# Minibinder variants against an Actinomycetes thioredoxin family protein

The target is a thioredoxin family protein from Actinomycetes.

Target sequence: MDVEVRYIQGCPSVTVTRERLALALDAVGHPDTDVRLRLVRSVEEAQELGFVGSPTVLVDGTDLFATTEAAIGLSCRLYRDGAAVSGSPSVEQLTDALAERLRTG

Starting binder sequence: SNYLTLKLKIEPIKEEFADLTEEEKQEIIINIEQFVLNRFEEEGIEVDEEDMRDVFIEASSKEAEELGFRLYEVN

A model of the two together, with the target as the first chain:
């Protein structure tokens, strides 16, 4: 399983996202998974990557939180856990999404 | 959807900002987004899924106005 977090400077800390992702990976039975970080540096790079905001979590090259909205660019991404709004997915969101990916993959 | 990305722009209200580059404007937009997101987390702001876009844009617009900018969404 290949896990990557794409991010930009200035949005909520990629460190928080990596920490939450480590907990979620442990919860789904993959505690030794290496999580790679990729800084997205320009609008051109965001367009080339199809980057839809910071942070984006990719599992095996596919956005864990796939969306039909095409807001490609150097921007923060909004996550909603229940009714709460955040700039990073919660441990529960990550755990549920990883478990679903592993069930269907 | 429980997640989305917004394409935001700013225009200066104050003359002292009339000469900002597009890169400088983008940095200001990101700082506004970060500020609003941090506030939402600290205050535990709750929104329905259908309202999330509008609530975030309104909060970001209020912050932008405090800084001397008009903020709006583009396609």
């Amino acid at each position: 399983m290949d896990v990557e977090v794409r991010y930009i400077q200035g949005c909520p800390s990629v460190t928080v996202t990596r920490e939450r992702l480590a907990l979620a990976l442990d919860a789904v039975g993959h505690p030794d998974t290496d999580v790679r970080l990729r800084l997205v540096r320009s609008v051109e790079e965001a367009q080339e990557l199809g980057f839809v905001g910071s942070p984006t979590v990719l599992v095996d090259g596919t956005d864990l939180f796939a969306t039909t909205e095409a807001a490609i660019g150097l921007s923060c991404r909004l996550y909603r856990d229940g009714a709460a709004v955040s700039g990073s997915p919660s441990v529960e969101q990550l755990t549920d999404a990883l478990a679903e990916r592993l069930r269907t993959g | 959807s429980n997640y989305l990305t917004l394409k935001l722009k700013i225009e200066p209200i104050k003359e002292e900002f009339a000469d900002l580059t597009e890169e400088e404007k983008q940095e200001i937009i990101i700082n506004i987004e970060q500020f609003v997101l941090n506030r939402f987390e600290e205050e535990g702001i709750e929104v329905d899924e259908e309202d999330m876009r509008d609530v975030f844009i309104e909060a970001s617009s209020k912050e932008a106005e405090e800084l001397g900018f008009r903020l709006y969404e583009v396609n």

All structures and binding outcomes described here are computed by a structure prediction model, and none has been measured in a laboratory.

## Around the target's Ser75 to Gly87 stretch

Q: In the first trial, Met52Leu changes a residue in the binder's second helix that rests against target Leu78, Arg80 and Val85. How does leucine compare?

A: The variant is predicted to bind more weakly, so the starting design remains the parent sequence, the best so far and the basis for the next trial. Leu52 touches the same residues, and small shifts elsewhere do not clearly explain the loss.

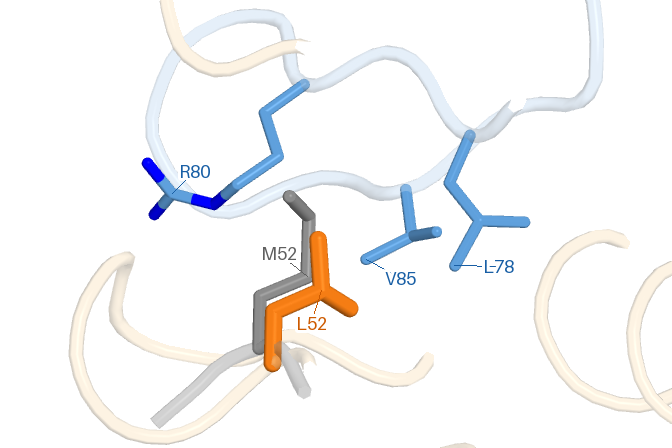
Met52Leu beside target Leu78, Arg80 and Val85, with the old side chain gray, the new one orange and target residues blue. Here and below, any dashes link polar atoms that lie close in one sampled model; a bond that most other predictions lack is treated as absent in the text.

Q: Asn2, in the binder's N-terminal loop, lies against target Arg80 and hydrogen bonds to it through both backbone and side chain. What does Asn2Glu do?

A: It ranks far lower, and the model cannot place the binder with confidence. Glutamate might seem a natural partner for arginine, but this spot may need the shorter, neutral amide.

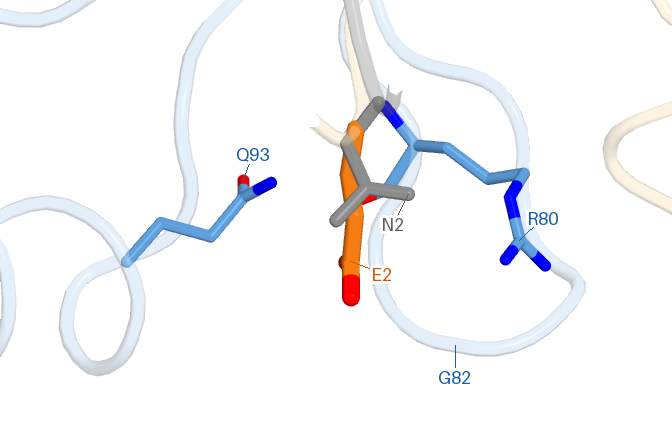
Asn2Glu with target Arg80, Gly82 and Gln93.

Q: Glu33, in the binder's first helix, hydrogen bonds to target Ser75 and to the backbone of Cys76, which it also leans on. How does Glu33Gln fare?

A: A weaker binder is expected. Gln33 keeps the Cys76 contacts but loses the Ser75 bond, and binder Asn2 loses its side-chain bond to target Arg80. The carboxylate is probably the better acceptor for the serine hydroxyl.

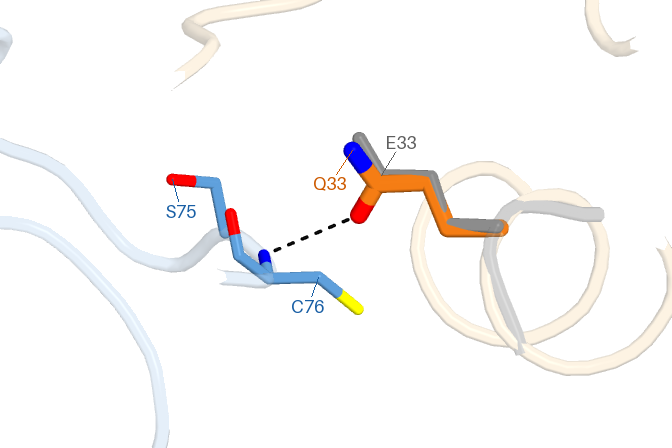
Glu33Gln beside target Ser75 and Cys76.

Q: Farther along that helix, binder Glu41 touches target Ser86 and hydrogen bonds to it. What follows from Glu41Leu?

A: This mutation is predicted to make the design bind much more weakly. No reliable bound arrangement emerges, plausibly because a hydrocarbon side chain cannot replace the hydrogen bond.

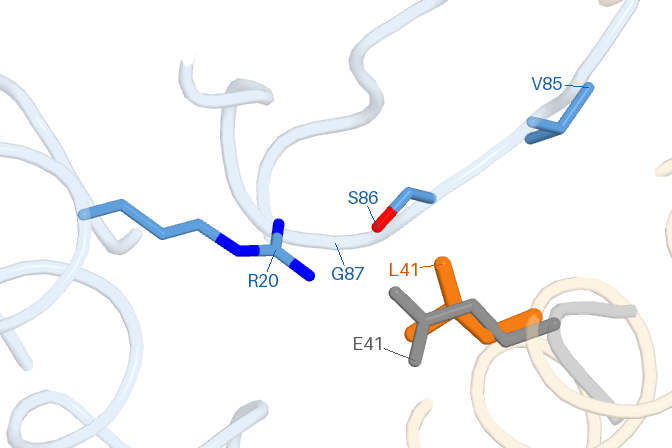
Glu41Leu laid onto the parent sequence's pose, with target Arg20, Val85, Ser86 and Gly87.

Q: Tyr3, in the binder's N-terminal loop, nestles against target Phe65, Thr67 and Tyr79. What happens with Tyr3Arg?

A: The design ranks far lower, and its position on the target becomes uncertain. This largely aromatic patch likely suits a ring better than a flexible, charged chain.

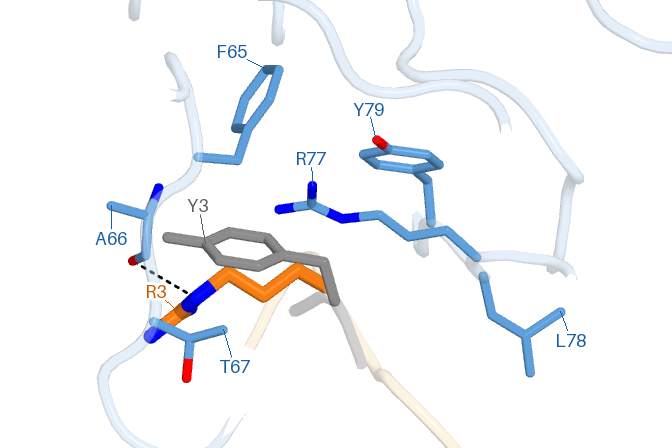
Tyr3Arg among target Phe65, Thr67, Arg77 and Tyr79.

## The binder's first helix

Q: Binder Leu37 contacts target Cys76, Leu78, Ser86 and Gly87. Leu37Ile keeps its size but moves the branch closer to the backbone. What is the effect?

A: The variant is predicted to bind much more tightly and becomes the parent sequence. Ile37 keeps target Cys76 and Leu78 while trading Ser86 and Gly87 for Pro12, and target Val85 now meets binder Val47 in place of Met52. Isoleucine's shape seems to give it a better fit among nonpolar neighbors.

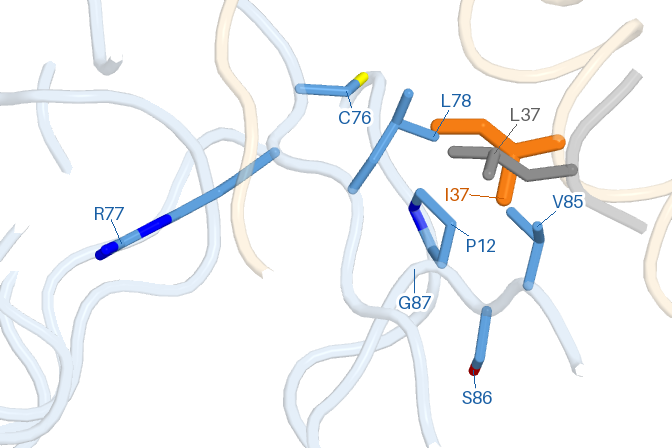
Leu37Ile with target Pro12, Cys76, Leu78, Ser86 and Gly87.

Q: In this parent sequence, binder Glu41 holds target Ser86 and also hydrogen bonds to the Gly87 backbone. How does Glu41Gly compare?

A: It is expected to be a much weaker binder. Gly41 makes no lasting contact with the target. The missing hydrogen bonds are the likely cause, and glycine may also loosen the helix.

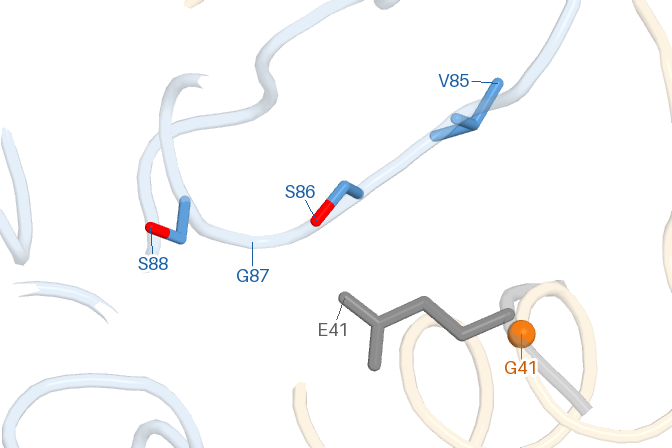
Glu41Gly beside target Val85, Ser86, Gly87 and Ser88.

Q: Binder Asn38 only grazes target Pro12. Where does Asn38Ser rank?

A: It ranks lower. Ser38 has no steady partner on the target. Elsewhere, binder Ile30 loses target Gly10, while binder Gln34 and Ile45 gain contacts with target Cys76 and Val85, respectively. These mixed changes leave the cause unclear.

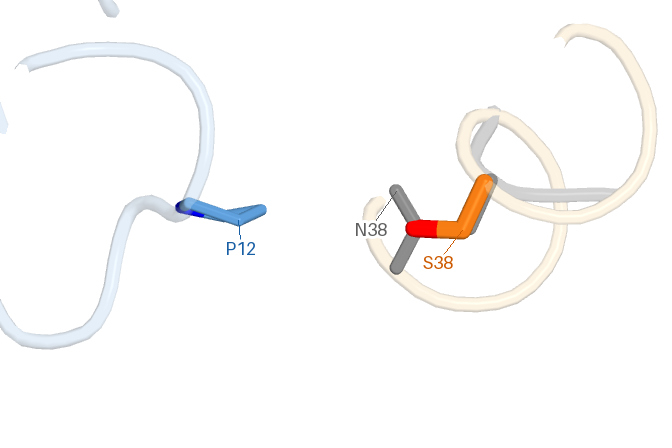
Asn38Ser near target Pro12.

Q: Glu41Tyr puts a hydroxyl-bearing ring where the binder's glutamate bonds to target Ser86 and Gly87. What is the result?

A: The design is predicted to bind far more weakly. Tyr41 merely brushes target Val85 and makes neither bond. Together with leucine and glycine, this suggests that the site depends on glutamate's particular reach and hydrogen bond acceptors.

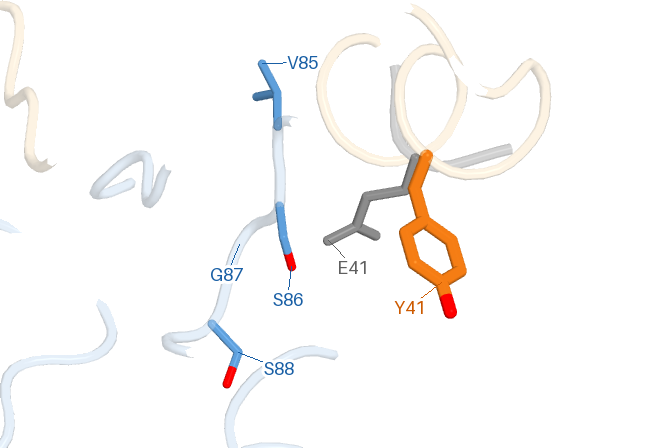
Glu41Tyr with target Val85, Ser86, Gly87 and Ser88.

Q: Binder Ile37 sits against target Pro12, Cys76 and Leu78. Ile37Val keeps the branch point and removes one carbon. How does this trial turn out?

A: Valine ranks far lower. It only skims target Leu78, Ser86 and Gly87, and contacts shift as far away as the binder's N-terminal loop. Given the leucine result, both the length and the branching of isoleucine appear to matter.

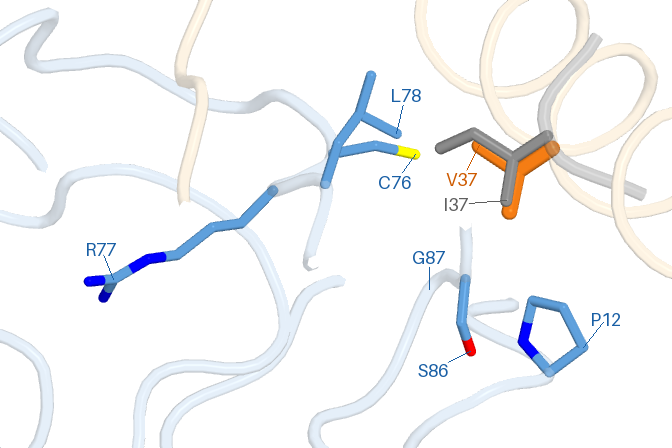
Ile37Val among target Pro12, Cys76, Leu78, Ser86 and Gly87.

Q: Binder Ile30 covers target Ile8, Gly10 and Leu74. What does Ile30Leu do?

A: A much weaker binder is expected. Of those partners, Leu30 retains only Ile8. Although just as large, leucine probably has the wrong shape to span this patch.

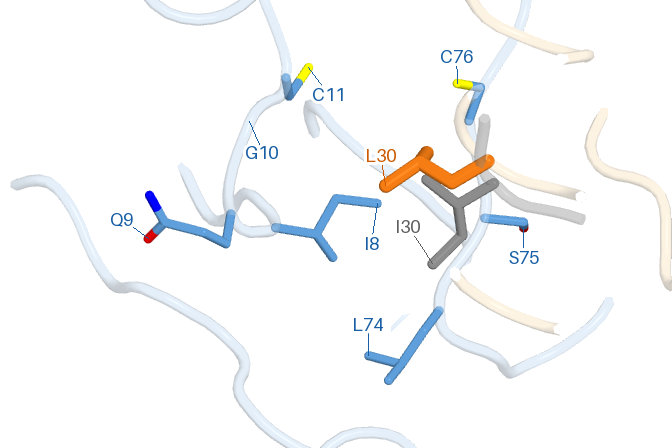
Ile30Leu beside target Ile8, Gly10 and Leu74.

## The binder's second helix

Q: Binder Glu49 forms a salt bridge with target Arg80. What comes of reversing its charge with Glu49Lys?

A: The variant ranks far lower, and the model finds no convincing placement for it. Lysine cannot make that salt bridge and would probably repel the arginine, which several other binder residues also contact.

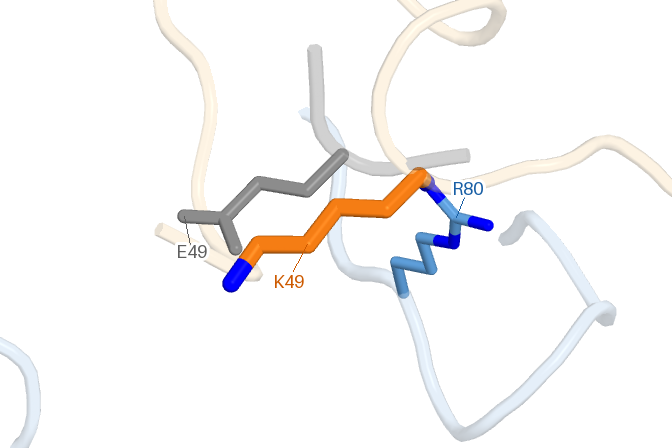
Glu49Lys with target Arg80.

Q: Binder Ile57 makes no persistent contact with the target. How does Ile57Leu fare?

A: It is predicted to bind more tightly, so the mutation joins Leu37Ile in the parent sequence. Leu57 has no steady target contact either, and binder Phe40 stops touching target Val85. The contacts do not explain the gain, though better packing within the binder is one possibility.

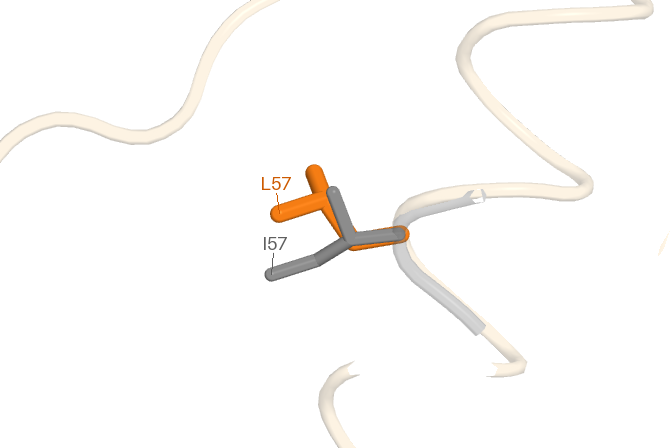
Ile57Leu, with no target residue close enough to be drawn.

## The binder's N-terminal loop

Q: Binder Leu6 lightly touches target Ala71 and Ser75. What happens with the larger side chain of Leu6Phe?

A: The design ranks lower. Phe6 reaches target Leu78, but several binder residues already surround that leucine, so the ring may add more crowding than useful burial.

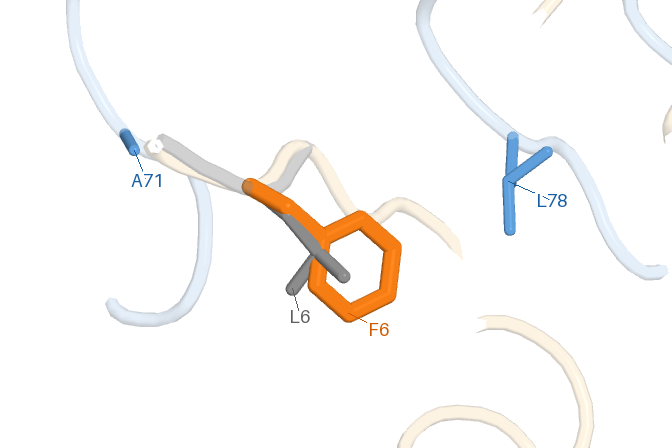
Leu6Phe with target Ala71 and Leu78.

Q: Binder Asn2 still lies against target Arg80, with backbone and side-chain hydrogen bonds. How does Asn2Trp compare?

A: This variant is expected to be a far weaker binder. Trp2 keeps the packing and the backbone bond but loses the side-chain bond. Among other shifts, binder Gln26 loses its packing against target Val43 and Leu74. As with glutamate, the result suggests that a small, neutral amide fits this position better.

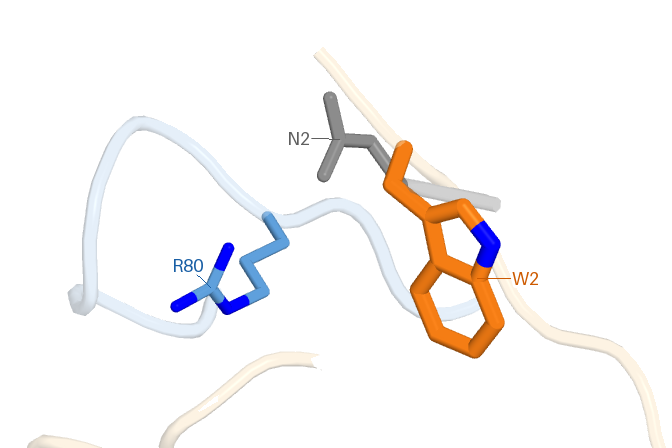
Asn2Trp beside target Arg80.

Q: Binder Leu4 rests on target Leu78, and their backbones share a hydrogen bond. What is the effect of Leu4Phe?

A: With phenylalanine, the design is predicted to bind more weakly. Both interactions survive, while neighboring binder Thr5 rearranges around target Ala71 and Arg77. The ring may nudge the loop out of place, but the contacts offer no firm explanation.

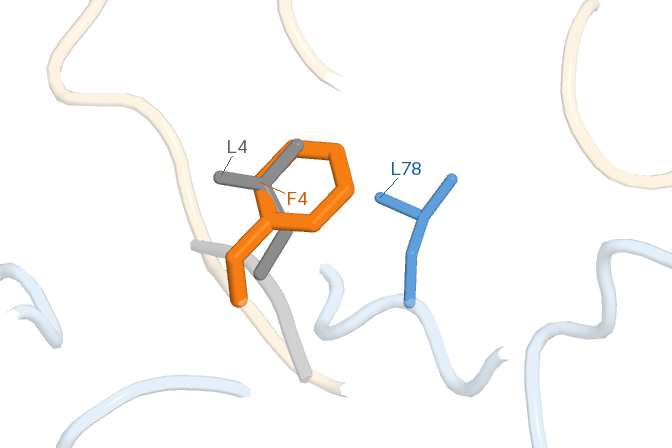
Leu4Phe with target Leu78.

## Near target Gly10, Ala71 and Ala83

Q: Gln34, in the binder's first helix, lies against target Gly10. What does adding a charge with Gln34Glu do?

A: The variant ranks about the same, and the parent sequence is kept. Glu34 touches target Cys11 and Pro12 as well as Gly10, yet the broader contact brings no evident benefit. The position seems to accept either amide or acid.

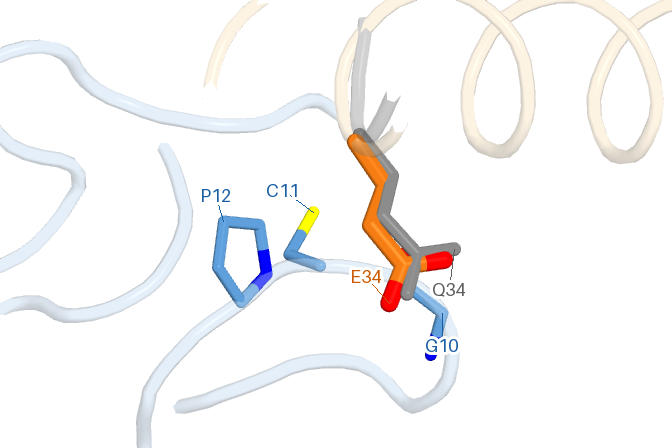
Gln34Glu beside target Gly10, Cys11 and Pro12.

Q: Lys7, in the binder's N-terminal loop, makes glancing contact with target Ala71 and Ile72. How does Lys7Asn turn out?

A: It is predicted to bind about as tightly and is not carried forward. Asn7 just grazes Ala71, so neither side chain appears to contribute much.

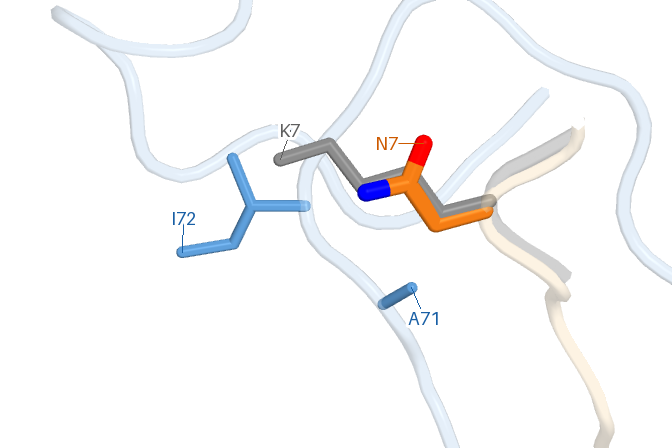
Lys7Asn near target Ala71 and Ile72.

Q: Glu46, in the loop after the binder's first helix, leans on target Ala83. Where does Glu46Trp rank?

A: Tryptophan ranks lower. It has the same partner, Ala83, and binder Phe40 regains contact with target Val85. The contacts leave the loss unexplained, although a bulky ring may sit poorly in this loop.

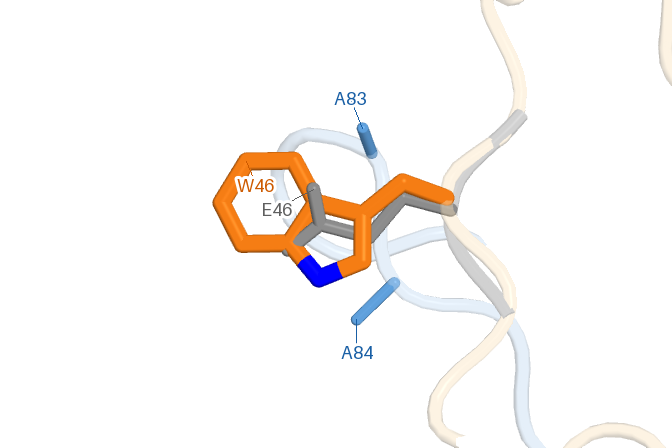
Glu46Trp with target Ala83 and Ala84.

## The whole interface

The best design overall carries Leu37Ile and Ile57Leu. It ranks far higher than the starting design, and its interface is predicted with confidence.

Final binder sequence: SNYLTLKLKIEPIKEEFADLTEEEKQEIIINIEQFVINRFEEEGIEVDEEDMRDVFLEASSKEAEELGFRLYEVN

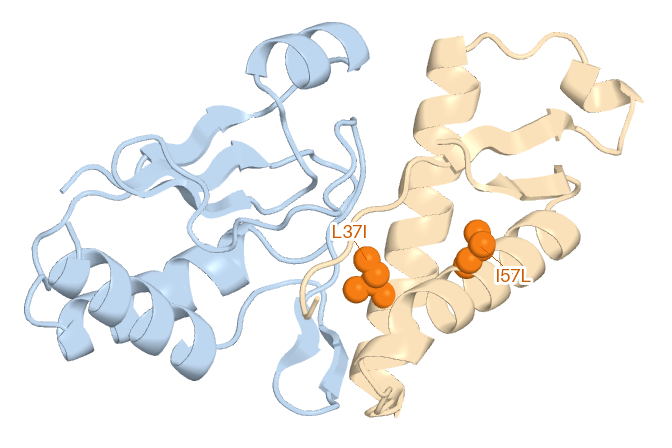
The final complex, with the target pale blue, the binder pale orange and the side chains from Leu37Ile and Ile57Leu as orange spheres.

On the binder's first helix, the predictions favor closely fitted nonpolar side chains: isoleucine at 37 against target Pro12, Cys76 and Leu78, and isoleucine at 30 against target Ile8, Gly10 and Leu74. They also favor glutamate at 41, bonding to target Ser86 and Gly87, and, less strongly, glutamate at 33 beside target Cys76.

Target Arg80 is best served by binder Asn2 and a negative charge at 49. Target Leu78 pairs with the backbone of binder Leu4 and also meets binder Met52 and Phe56, while target Phe65 and Tyr79 suit the ring of binder Tyr3. In the binder, Leu57, Met52 and Asn38 are preferred for unclear reasons, and positions 7 and 34 tolerate the polar replacements tried.

The predictions argue against replacing binder Glu41, putting a positive charge at 3 or 49, shortening Ile37, or placing leucine at 30 or 37. They also disfavor glutamate at 2 and large aromatic side chains at 2, 4, 6 and 46, even where a ring keeps or adds a contact.